Interviewer: The starting design is an antibody Fv against an acyl carrier protein from Corynebacterium.

The target sequence is MANDTTGISESAKQKLAAAMGGNAAQTSDAKAPESTEERVVSIVEDATGISREEISPKSSLDEDLSVDSLTLVDIAVRLEEEFNVEIEDEAINKIATVGQLVKLVEMRIS

The starting design is VH: EVQLVESGGGLIQPGGSLRLSCAASGLTLSDYLMSWVRQAPGKGLEWVSVLRRDGNTYYAGSVKGRFTISRDNSKNTLYLQMNSLRAEDTAVYYCARIFYGSSMDVWGQGTTVTVSS VL: DIQMTQSPSSLSASVGDRVTITCRASQSIKDKLNWYQQKPGKAPKLLIYAADYLQSGVPSRFSGSGSGTDFTLTISSLQPEDFATYYCQQYNNRKSWTFGPGTKVDIK

Structure prediction before any mutation:
Amino acid sequence: MANDTTGISESAKQKLAAAMGGNAAQTSDAKAPESTEERVVSIVEDATGISREEISPKSSLDEDLSVDSLTLVDIAVRLEEEFNVEIEDEAINKIATVGQLVKLVEMRIS
Amino acid sequence: EVQLVESGGGLIQPGGSLRLSCAASGLTLSDYLMSWVRQAPGKGLEWVSVLRRDGNTYYAGSVKGRFTISRDNSKNTLYLQMNSLRAEDTAVYYCARIFYGSSMDVWGQGTTVTVSS
Amino acid sequence: DIQMTQSPSSLSASVGDRVTITCRASQSIKDKLNWYQQKPGKAPKLLIYAADYLQSGVPSRFSGSGSGTDFTLTISSLQPEDFATYYCQQYNNRKSWTFGPGTKVDIK
């Protein structure tokens, strides 16, 4: 299996996403829509750098995940974009744990 | 829907080798920790192995050195290579997705391995 | 290695009874404990994670409690479909993961 983008291991390998090797058909058919929990946890992982298997509903945003005020705003904005909802500063500032964050989002998309 | 389907079980003599497969649909295996769990007839659940997203692997002491967990991302399939099989390895083998809270929230229906002379 | 025990190993109960199952770890695992239900011939099903969070689709008669070394699964009013074996499982040890031996709940 020669790579069809000879030189993929470098910039040429970033041809159109670079990750290929893969066929679009295989990629597009392999994944069901993620649950709300999966999508929220992914945003928290991306914002904090803490791997999803180390995150639990009891993880404290402040104490366990080191989420400061700037990061919390970043998470809120990303959640608003991901779910097409509004999250007021008052609501997000009351959130202490990842589980509470998931519940807040679930309430707003219903 | 998210689904895991195990295959490759069967009857094998002690000392033999067998490779189990777990085909995933509706999820990308490389996005999750994946695990094998086994259950001997009439017995409880026993964790066997985990493959982390970064490729690191861990094994229960009872199988370490004999079993190897791996995945093939192009086939979206998890494997368990079992060598030097023993009678006590006789069990139903499940694959499971590990997610949030390190919980096994998706399981296959299992494949049966019987090690008998 | 963290050893897990469960008590009782089996019990018989009537529909409507309150059932309590305990799980004990040999050292603190904080809140890093899951509960699974398994019916004969079926794969396990996640009930509770992080000690007391109910998995989606699981009836509210199931609840979990505890932290540290002692954990409890409670079924507030046992139903016919709850006759199964229940397993706890710890995940605080990132290199060695362990299930409890199970508790079988039978109809009386």
């Amino acid at each position: 299996m020669a790579n069809d983008t000879t030189g993929i291991s470098e910039s040429a390998k970033q041809k159109l996403a670079a990750a290929m090797g893969g066929n679009a058909a295989q990629t597009s058919d392999a994944k069901a829509p993620e649950s709300t929990e999966e999508r929220v946890v992914s945003i928290v992982e991306d914002a904090t750098g803490i791997s999803r298997e180390e995150i639990s509903p009891k993880s404290s945003l402040d104490e366990d995940l080191s989420v400061d005020s700037l990061t919390l705003v970043d998470i809120a904005v990303r959640l608003e974009e991901e779910f097409n909802v509004e999250i007021e500063d008052e609501a997000i500032n009351k959130i202490a744990t990842v589980g509470q964050l998931v519940k807040l989002v679930e309430m707003r998309i219903s | 829907e998210v689904q895991l389907v195990e295959s490759g079980g069967g009857l094998i003599q002690p000392g033999g080798s067998l490779r189990l497969s777990c085909a995933a649909s509706g999820l990308t295996l490389s996005d999750y920790l994946m695990s094998w769990v086994r259950q001997a007839p009439g017995k409880g659940l026993e964790w066997v192995s985990v493959l982390r997203r970064d490729g690191n692997t861990y094994y229960a002491g009872s199988v370490k050195g004999r079993f190897t967990i791996s995945r093939d991302n192009s086939k979206n399939t998890l494997y368990l290579q079992m060598n030097s099989l023993r009678a006590e390895d006789t069990a139903v083998y499940y694959c499971a997705r590990i997610f949030y809270g390190s919980s096994m929230d998706v399981w296959g229906q299992g494949t049966t391995v019987t090690v008998s002379s | 290695d963290i050893q897990m025990t469960q008590s009782p190993s089996s019990l018989s109960a009537s529909v409507g009874d309150r059932v309590t199952i305990t799980c004990r770890a040999s050292q603190s695992i904080k809140d890093k404990l899951n509960w699974y239900q398994q019916k004969p011939g079926k794969a396990p099903k996640l009930l509770i994670y992080a000690a007391d969070y109910l998995q989606s689709g699981v009836p509210s008669r199931f609840s979990g409690s505890g932290s540290g070394t002692d954990f409890t699964l409670t079924i507030s009013s046992l139903q016919p479909e709850d006759f199964a074996t229940y397993y706890c499982q710890q995940y605080n040890n990132r290199k060695s993961w362990t299930f409890g031996p199970g508790t079988k709940v039978d109809i009386k």

How does it sit?

Designer: It covers a largely acidic patch. VH Phe99 and VH Tyr100 lie against the helix bearing target Glu37, Glu38 and Val41, with VH Tyr100 also reaching the loop around target Pro57. Arginines pair with the target's glutamates, and VL meets target Pro57 and Lys58.

Numbering runs sequentially along each chain; residues marked VH or VL are the binder's, and all others are the target's. Every structure here, and every verdict on binding, is computed rather than measured.

Interviewer: The first mutant combines VH R52Y, VH D105N and VL Y49K. VH Arg52 forms salt bridges with Glu53 and Glu54, VH Asp105 has no steady contact, and VL Tyr49 hydrogen-bonds to Glu37 and touches Pro57. What happens to affinity?

Designer: It is predicted to rise greatly, making this the best design so far. The pose shifts: VH Tyr52 rests on Glu53, VH Asn105 hydrogen-bonds to Glu38, and VL Lys49 forms a salt bridge with Glu37. Removing an acid and adding a base near these helix glutamates plausibly helps, though this mutant cannot apportion credit.

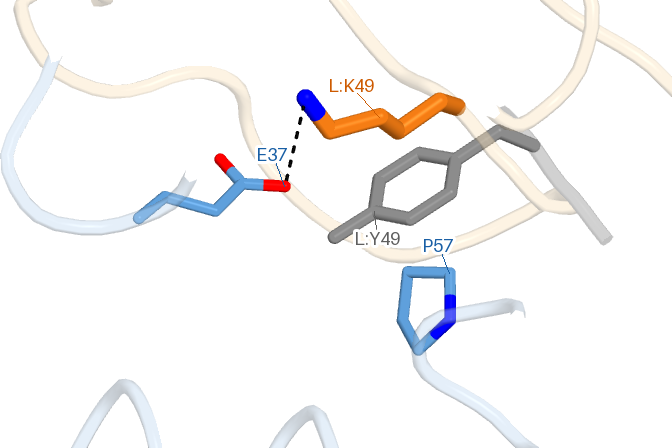
VL Y49K beside target Glu37 and Pro57, with the old side chain gray, the new one orange and target residues blue. Each close-up shows one of several predicted models, with close polar atoms joined by dashes; the discussion ignores those that don't recur across predictions.

Interviewer: VH Asp31 now makes a backbone hydrogen bond to Arg52, VH Phe99 contacts Glu34, Glu38, Val41 and Arg52, and VL Asp31 touches Lys58. With VH D31S, VH F99E and VL D31H, would binding strengthen?

Designer: No, it is expected to weaken. VL His31 hydrogen-bonds to Ser56, but VH Ser31 only grazes Arg52, and VH Glu99 sits near Glu37 and Glu38. Repulsion there is a likely contributor.

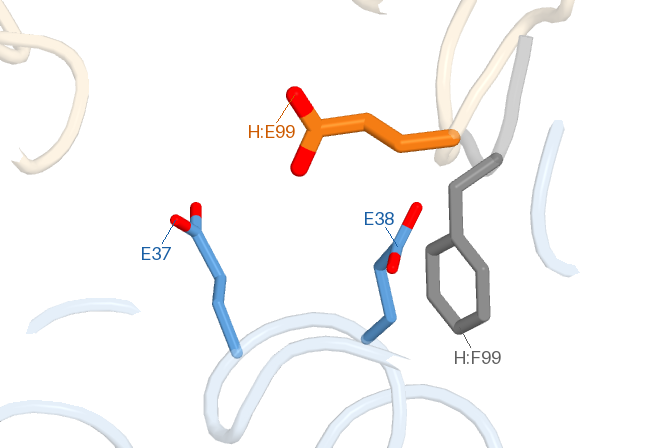
VH F99E near target Glu37 and Glu38, with the old binder laid onto the new pose.

Interviewer: VH Ser103 has no steady target contact. How does VH S103A rank against the best design so far?

Designer: Above it in the predictions, so it carries forward. The alanine makes no steady contact either, although VL Ala50 gains a backbone hydrogen bond to Lys58. The contacts don't explain the improvement directly.

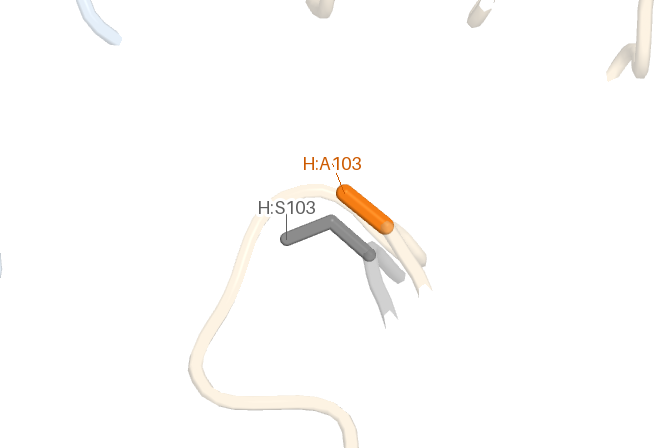
VH S103A, with no target residue close enough to draw.

Interviewer: Say we add VH Y32F, VH F99H and VL Y53R. VH Tyr32 hydrogen-bonds to Glu34, VH Phe99 lies against the helix, and VL Tyr53 touches Pro57 and Gly99. Gain, loss or no real change?

Designer: A large predicted loss. No reliable pose emerges, so new contacts cannot be read, nor any one mutation blamed.

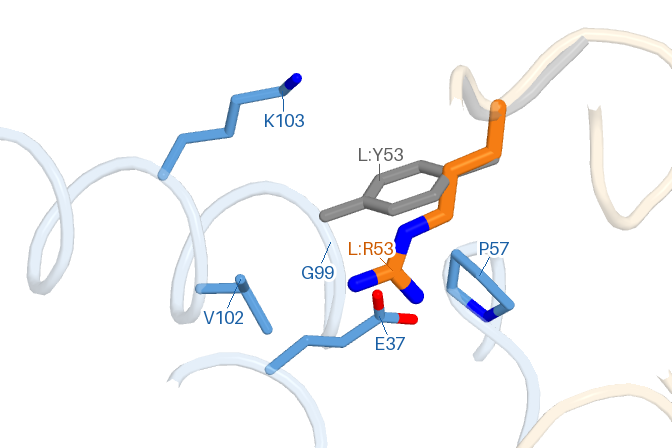
VL Y53R near target Glu37, Pro57 and Gly99, with the mutant laid onto the earlier design's pose.

Interviewer: VH Gly26 shares a backbone hydrogen bond with Ala32. What does VH G26L do alongside VH F99S and VL Y53S, which replace those same rings on the helix and Pro57?

Designer: It sharply reduces predicted affinity, again leaving the pose uncertain. Trading two aromatic rings for serines may remove too much contact surface.

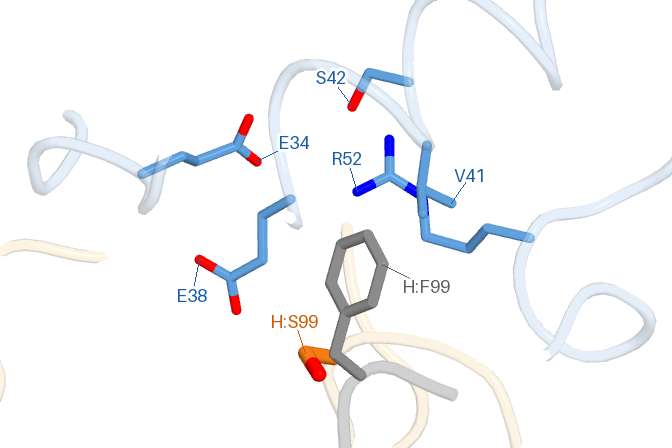
VH F99S with target Glu34, Glu38, Val41, Ser42 and Arg52.

Interviewer: VL Lys49 pairs with Glu37. Would reverting it alone, with VL K49Y, strengthen binding?

Designer: No, modelled binding weakens greatly. The tyrosine hydrogen-bonds to Glu37 and touches Pro57, but the salt bridge disappears and the pose shifts. This isolates the lysine's value, and suggests that Glu37 prefers a charged partner here.

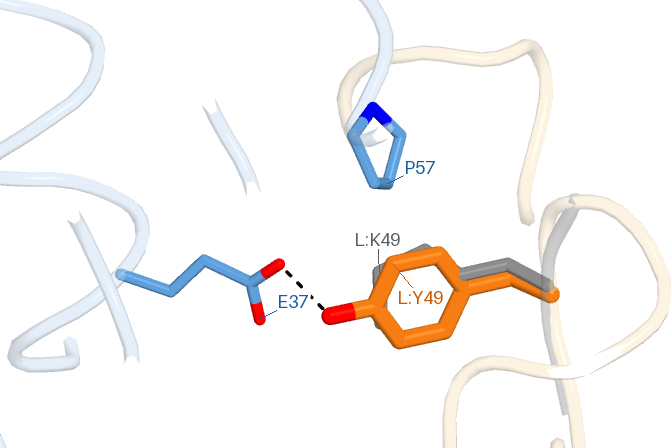
VL K49Y beside target Glu37 and Pro57, with the old binder laid onto the new pose.

Interviewer: VH Tyr100 hydrogen-bonds to Glu37 and nestles among Val41, Arg52, Ile55, Ser56 and Pro57. Where does VH Y100W rank?

Designer: Far below the best design so far, by prediction. Tryptophan keeps the hydrogen bond and reaches Val98 and Val102, but leaves Arg52. VH Asp31 and VH Arg53 also lose hydrogen bonds to Arg52 and Ser51, respectively. The larger ring probably disturbs the surrounding fit.

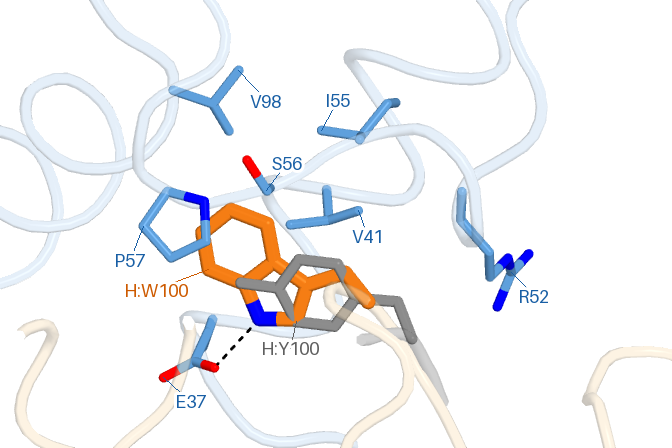
VH Y100W among target Glu37, Val41, Arg52, Ile55, Ser56, Pro57 and Val98.

Interviewer: Say we make VH Y32I, VH L33F and VH R53E. VH Tyr32 bonds to Glu34, VH Leu33 touches Glu53, and VH Arg53 pairs with Glu45 and Glu53 despite lying near Arg52. Gain or loss?

Designer: A computed loss. VH Phe33 contacts Arg52 and Glu53, while VH Ile32 gives up the Glu34 bond. VH Glu53 pairs with Arg52 but faces Glu45, so the charge reversal seems to exchange one repulsion for another.

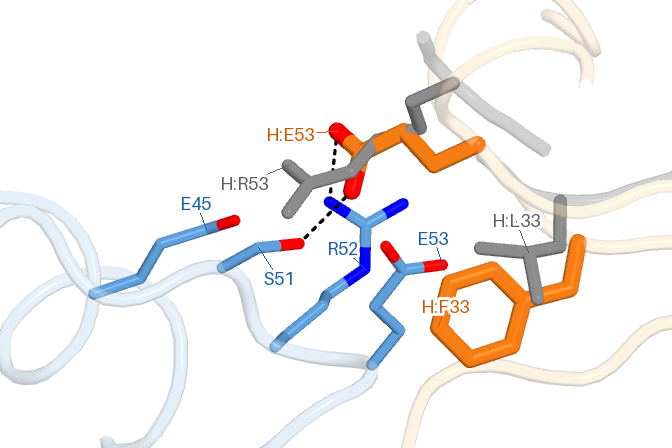
VH R53E and VH L33F with target Glu45, Ser51, Arg52 and Glu53.

Interviewer: What does VH F99L alone do, given the ring's contacts with Glu34, Glu38, Val41 and Arg52?

Designer: It greatly reduces predicted affinity. Leucine touches only Glu37 and Glu38, the pose shifts, and VH Asn105 loses its bond to Glu38. Being hydrophobic is apparently insufficient; the ring's shape and reach seem to matter.

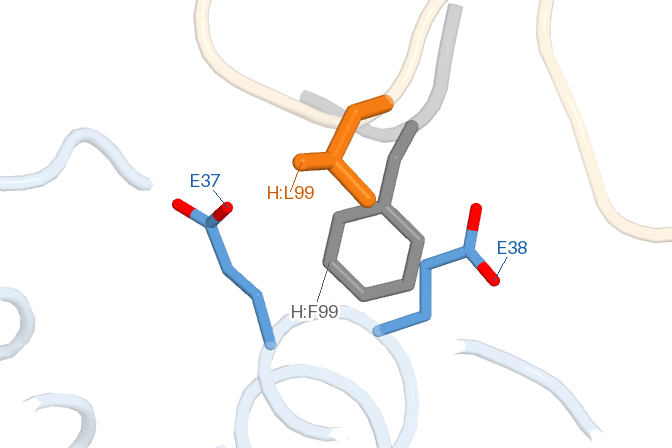
VH F99L near target Glu37 and Glu38, with the old binder laid onto the new pose.

Interviewer: VL Ala50 touches Pro57 and bonds through its backbone to Lys58. Would VL A50F bind more strongly?

Designer: Yes, in the model, and it becomes the best design so far. Phenylalanine keeps both contacts and adds Ser56, probably covering this loop more fully. As the pose shifts, VL Tyr53 reaches Glu37, and VL Arg94 replaces VH Arg53 as Glu53's salt-bridge partner.

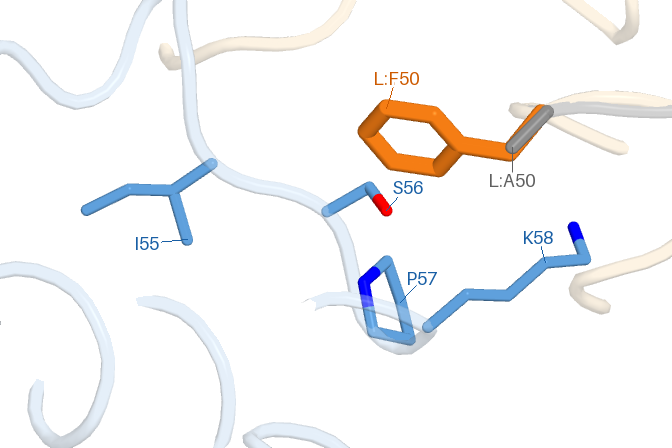
VL A50F against target Ile55, Ser56, Pro57 and Lys58, with the old binder laid onto the new pose.

Interviewer: VH Phe99 now rests on Glu38, Val41 and Arg52. How does VH F99H rank by itself?

Designer: Lower in predicted binding. Histidine keeps those contacts and adds hydrogen bonds to Glu38, Ser42 and Arg52, while VH Tyr100 loses Pro57. The new bonds may not repay the cost of stripping water from a polar ring.

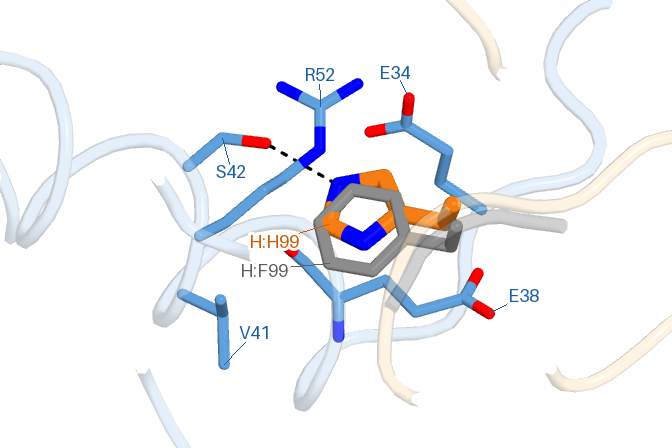
VH F99H with target Glu34, Glu38, Val41, Ser42 and Arg52.

Interviewer: Say we introduce VH G26Y, VH T28D and VL D52Q. Neither VH position has a steady contact now, while VL Asp52 pairs with Lys58. Gain or loss?

Designer: A large modelled loss. VH Tyr26 makes a backbone bond with Ala32, VH Asp28 finds no steady partner, and VL Gln52 hardly reaches Lys58. VL Phe50 also loses its bond to that lysine, so a loosened hold there is a plausible cause.

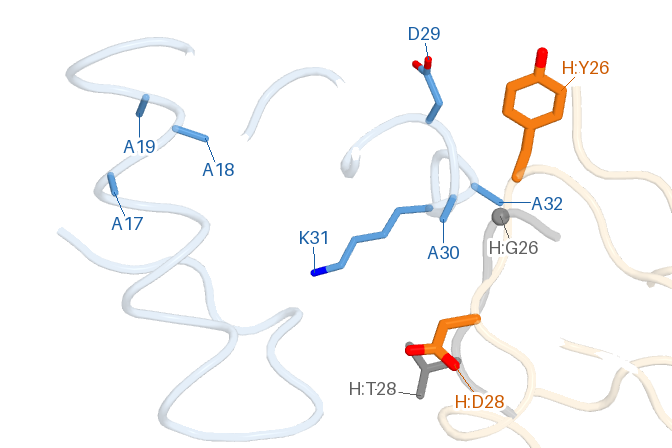
VH G26Y and VH T28D near target Ala17 to Ala19 and Asp29 to Ala32.

Interviewer: VH Tyr32 bonds to Glu34, VL Tyr53 contacts Glu37 and Pro57, and VL Arg94 pairs with Glu53. What do VH Y32Q, VL Y53L and VL R94K do together?

Designer: They reduce expected affinity sharply. VH Gln32 has no steady contact, VL Leu53 keeps only Pro57, and VL Lys94 merely brushes Glu54. Each shorter side chain loses an interaction, and the costs may accumulate.

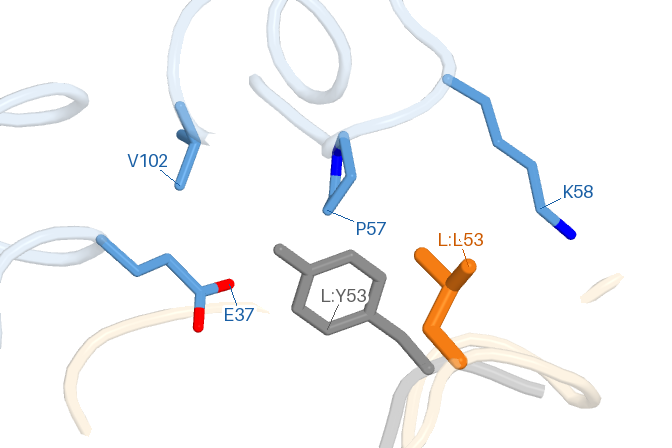
VL Y53L with target Glu37, Pro57, Lys58 and Val102.

Interviewer: VH Arg97, VL Lys49 and VL Arg94 pair with Glu38, Glu37 and Glu53, respectively. Would VH R97Y, VL K49N and VL R94Y strengthen binding?

Designer: No, it is predicted to weaken greatly. VH Tyr97 hydrogen-bonds to Glu38, but VL Asn49 scarcely contacts Glu37 and VL Tyr94 has no steady partner. Neutral side chains seem poor substitutes against these acids.

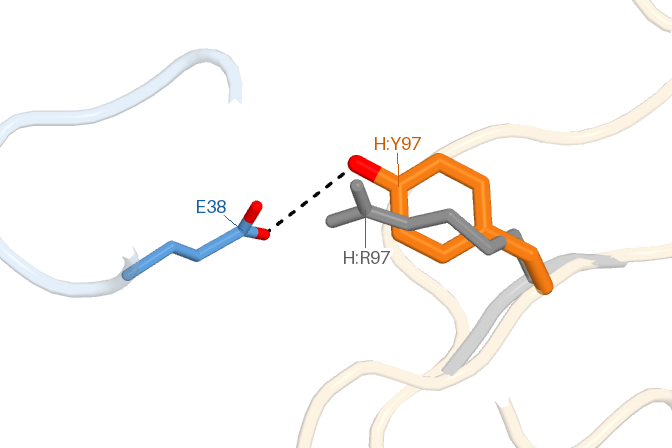
VH R97Y beside target Glu38, with the old binder laid onto the new pose.

Interviewer: VL Tyr53 lies on Glu37 and Pro57. Where does VL Y53F rank?

Designer: About level in the predictions, so the tyrosine stays. Phenylalanine keeps both contacts, suggesting that the hydroxyl contributes little.

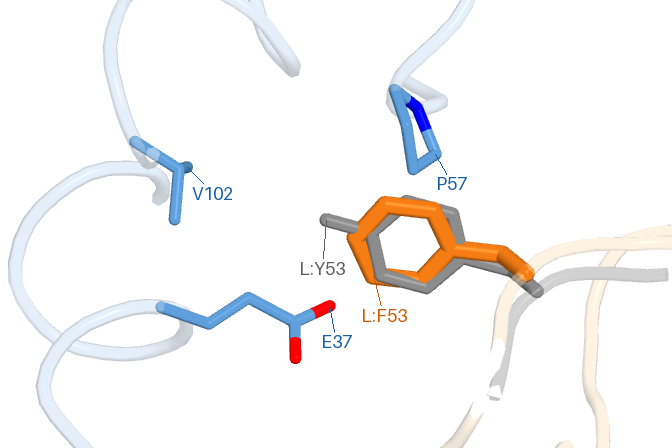
VL Y53F with target Glu37, Pro57 and Val102.

Interviewer: Say we make VH G26Y alone, where glycine has no steady contact. Gain, loss or no real change?

Designer: No real predicted change, so it isn't kept. The tyrosine touches Gln26 to no evident benefit. That points to VH T28D, VL D52Q or the combination as the source of the earlier loss.

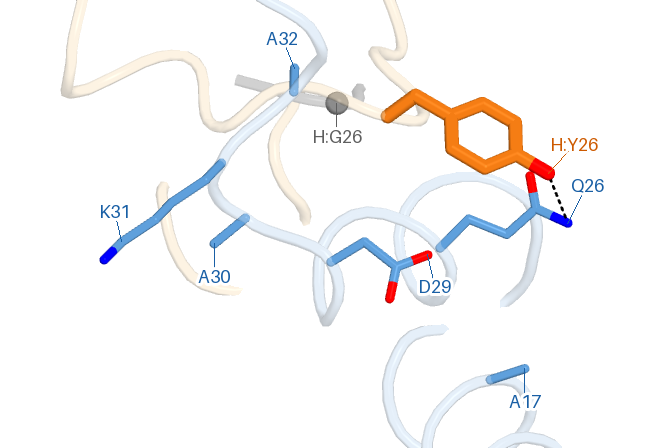
VH G26Y near target Ala17, Gln26 and Asp29 to Ala32.

Interviewer: Which design is best overall?

Designer: The one carrying VH R52Y, VH S103A, VH D105N, VL Y49K and VL A50F. It is predicted to bind far better than the start, with a confidently modelled interface.

Its sequence is VH: EVQLVESGGGLIQPGGSLRLSCAASGLTLSDYLMSWVRQAPGKGLEWVSVLYRDGNTYYAGSVKGRFTISRDNSKNTLYLQMNSLRAEDTAVYYCARIFYGSAMNVWGQGTTVTVSS VL: DIQMTQSPSSLSASVGDRVTITCRASQSIKDKLNWYQQKPGKAPKLLIKFADYLQSGVPSRFSGSGSGTDFTLTISSLQPEDFATYYCQQYNNRKSWTFGPGTKVDIK

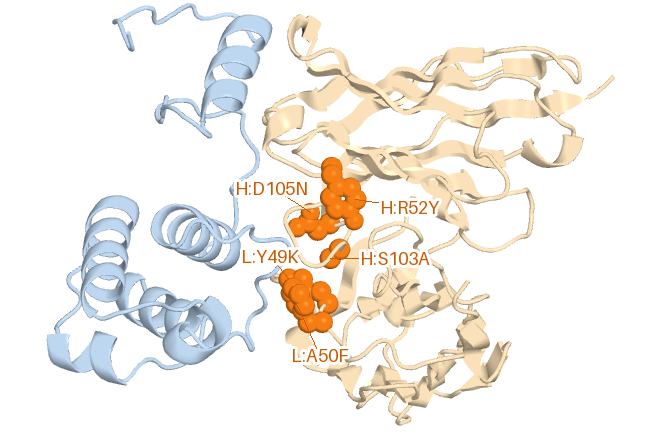
The final complex, with the target pale blue, the binder pale orange and side chains that differ from the start as orange spheres.

Interviewer: What does this target want from a binder?

Designer: The predictions favor an aromatic core: phenylalanine at VH 99 against Glu38 and Val41, tyrosine at VH 100 between helix and loop, phenylalanine at VL 50 over Ser56 and Pro57, and tyrosine or phenylalanine at VL 53.

Around it they favor complementary charges, most clearly VL Lys49 for Glu37. Combined mutations give less direct support to VH Arg97 for Glu38, VH Arg53 for Glu45, VL Arg94 for Glu53 and VL Asp52 for Lys58, as well as to hydrogen bonds from VH Tyr32 and VH Asn105.

They disfavor acids facing the helix glutamates, neutralizing those charged partners, leucine or polar residues at VH 99, and tryptophan at VH 100. Extra contacts bring no predicted benefit when they unsettle the existing fit.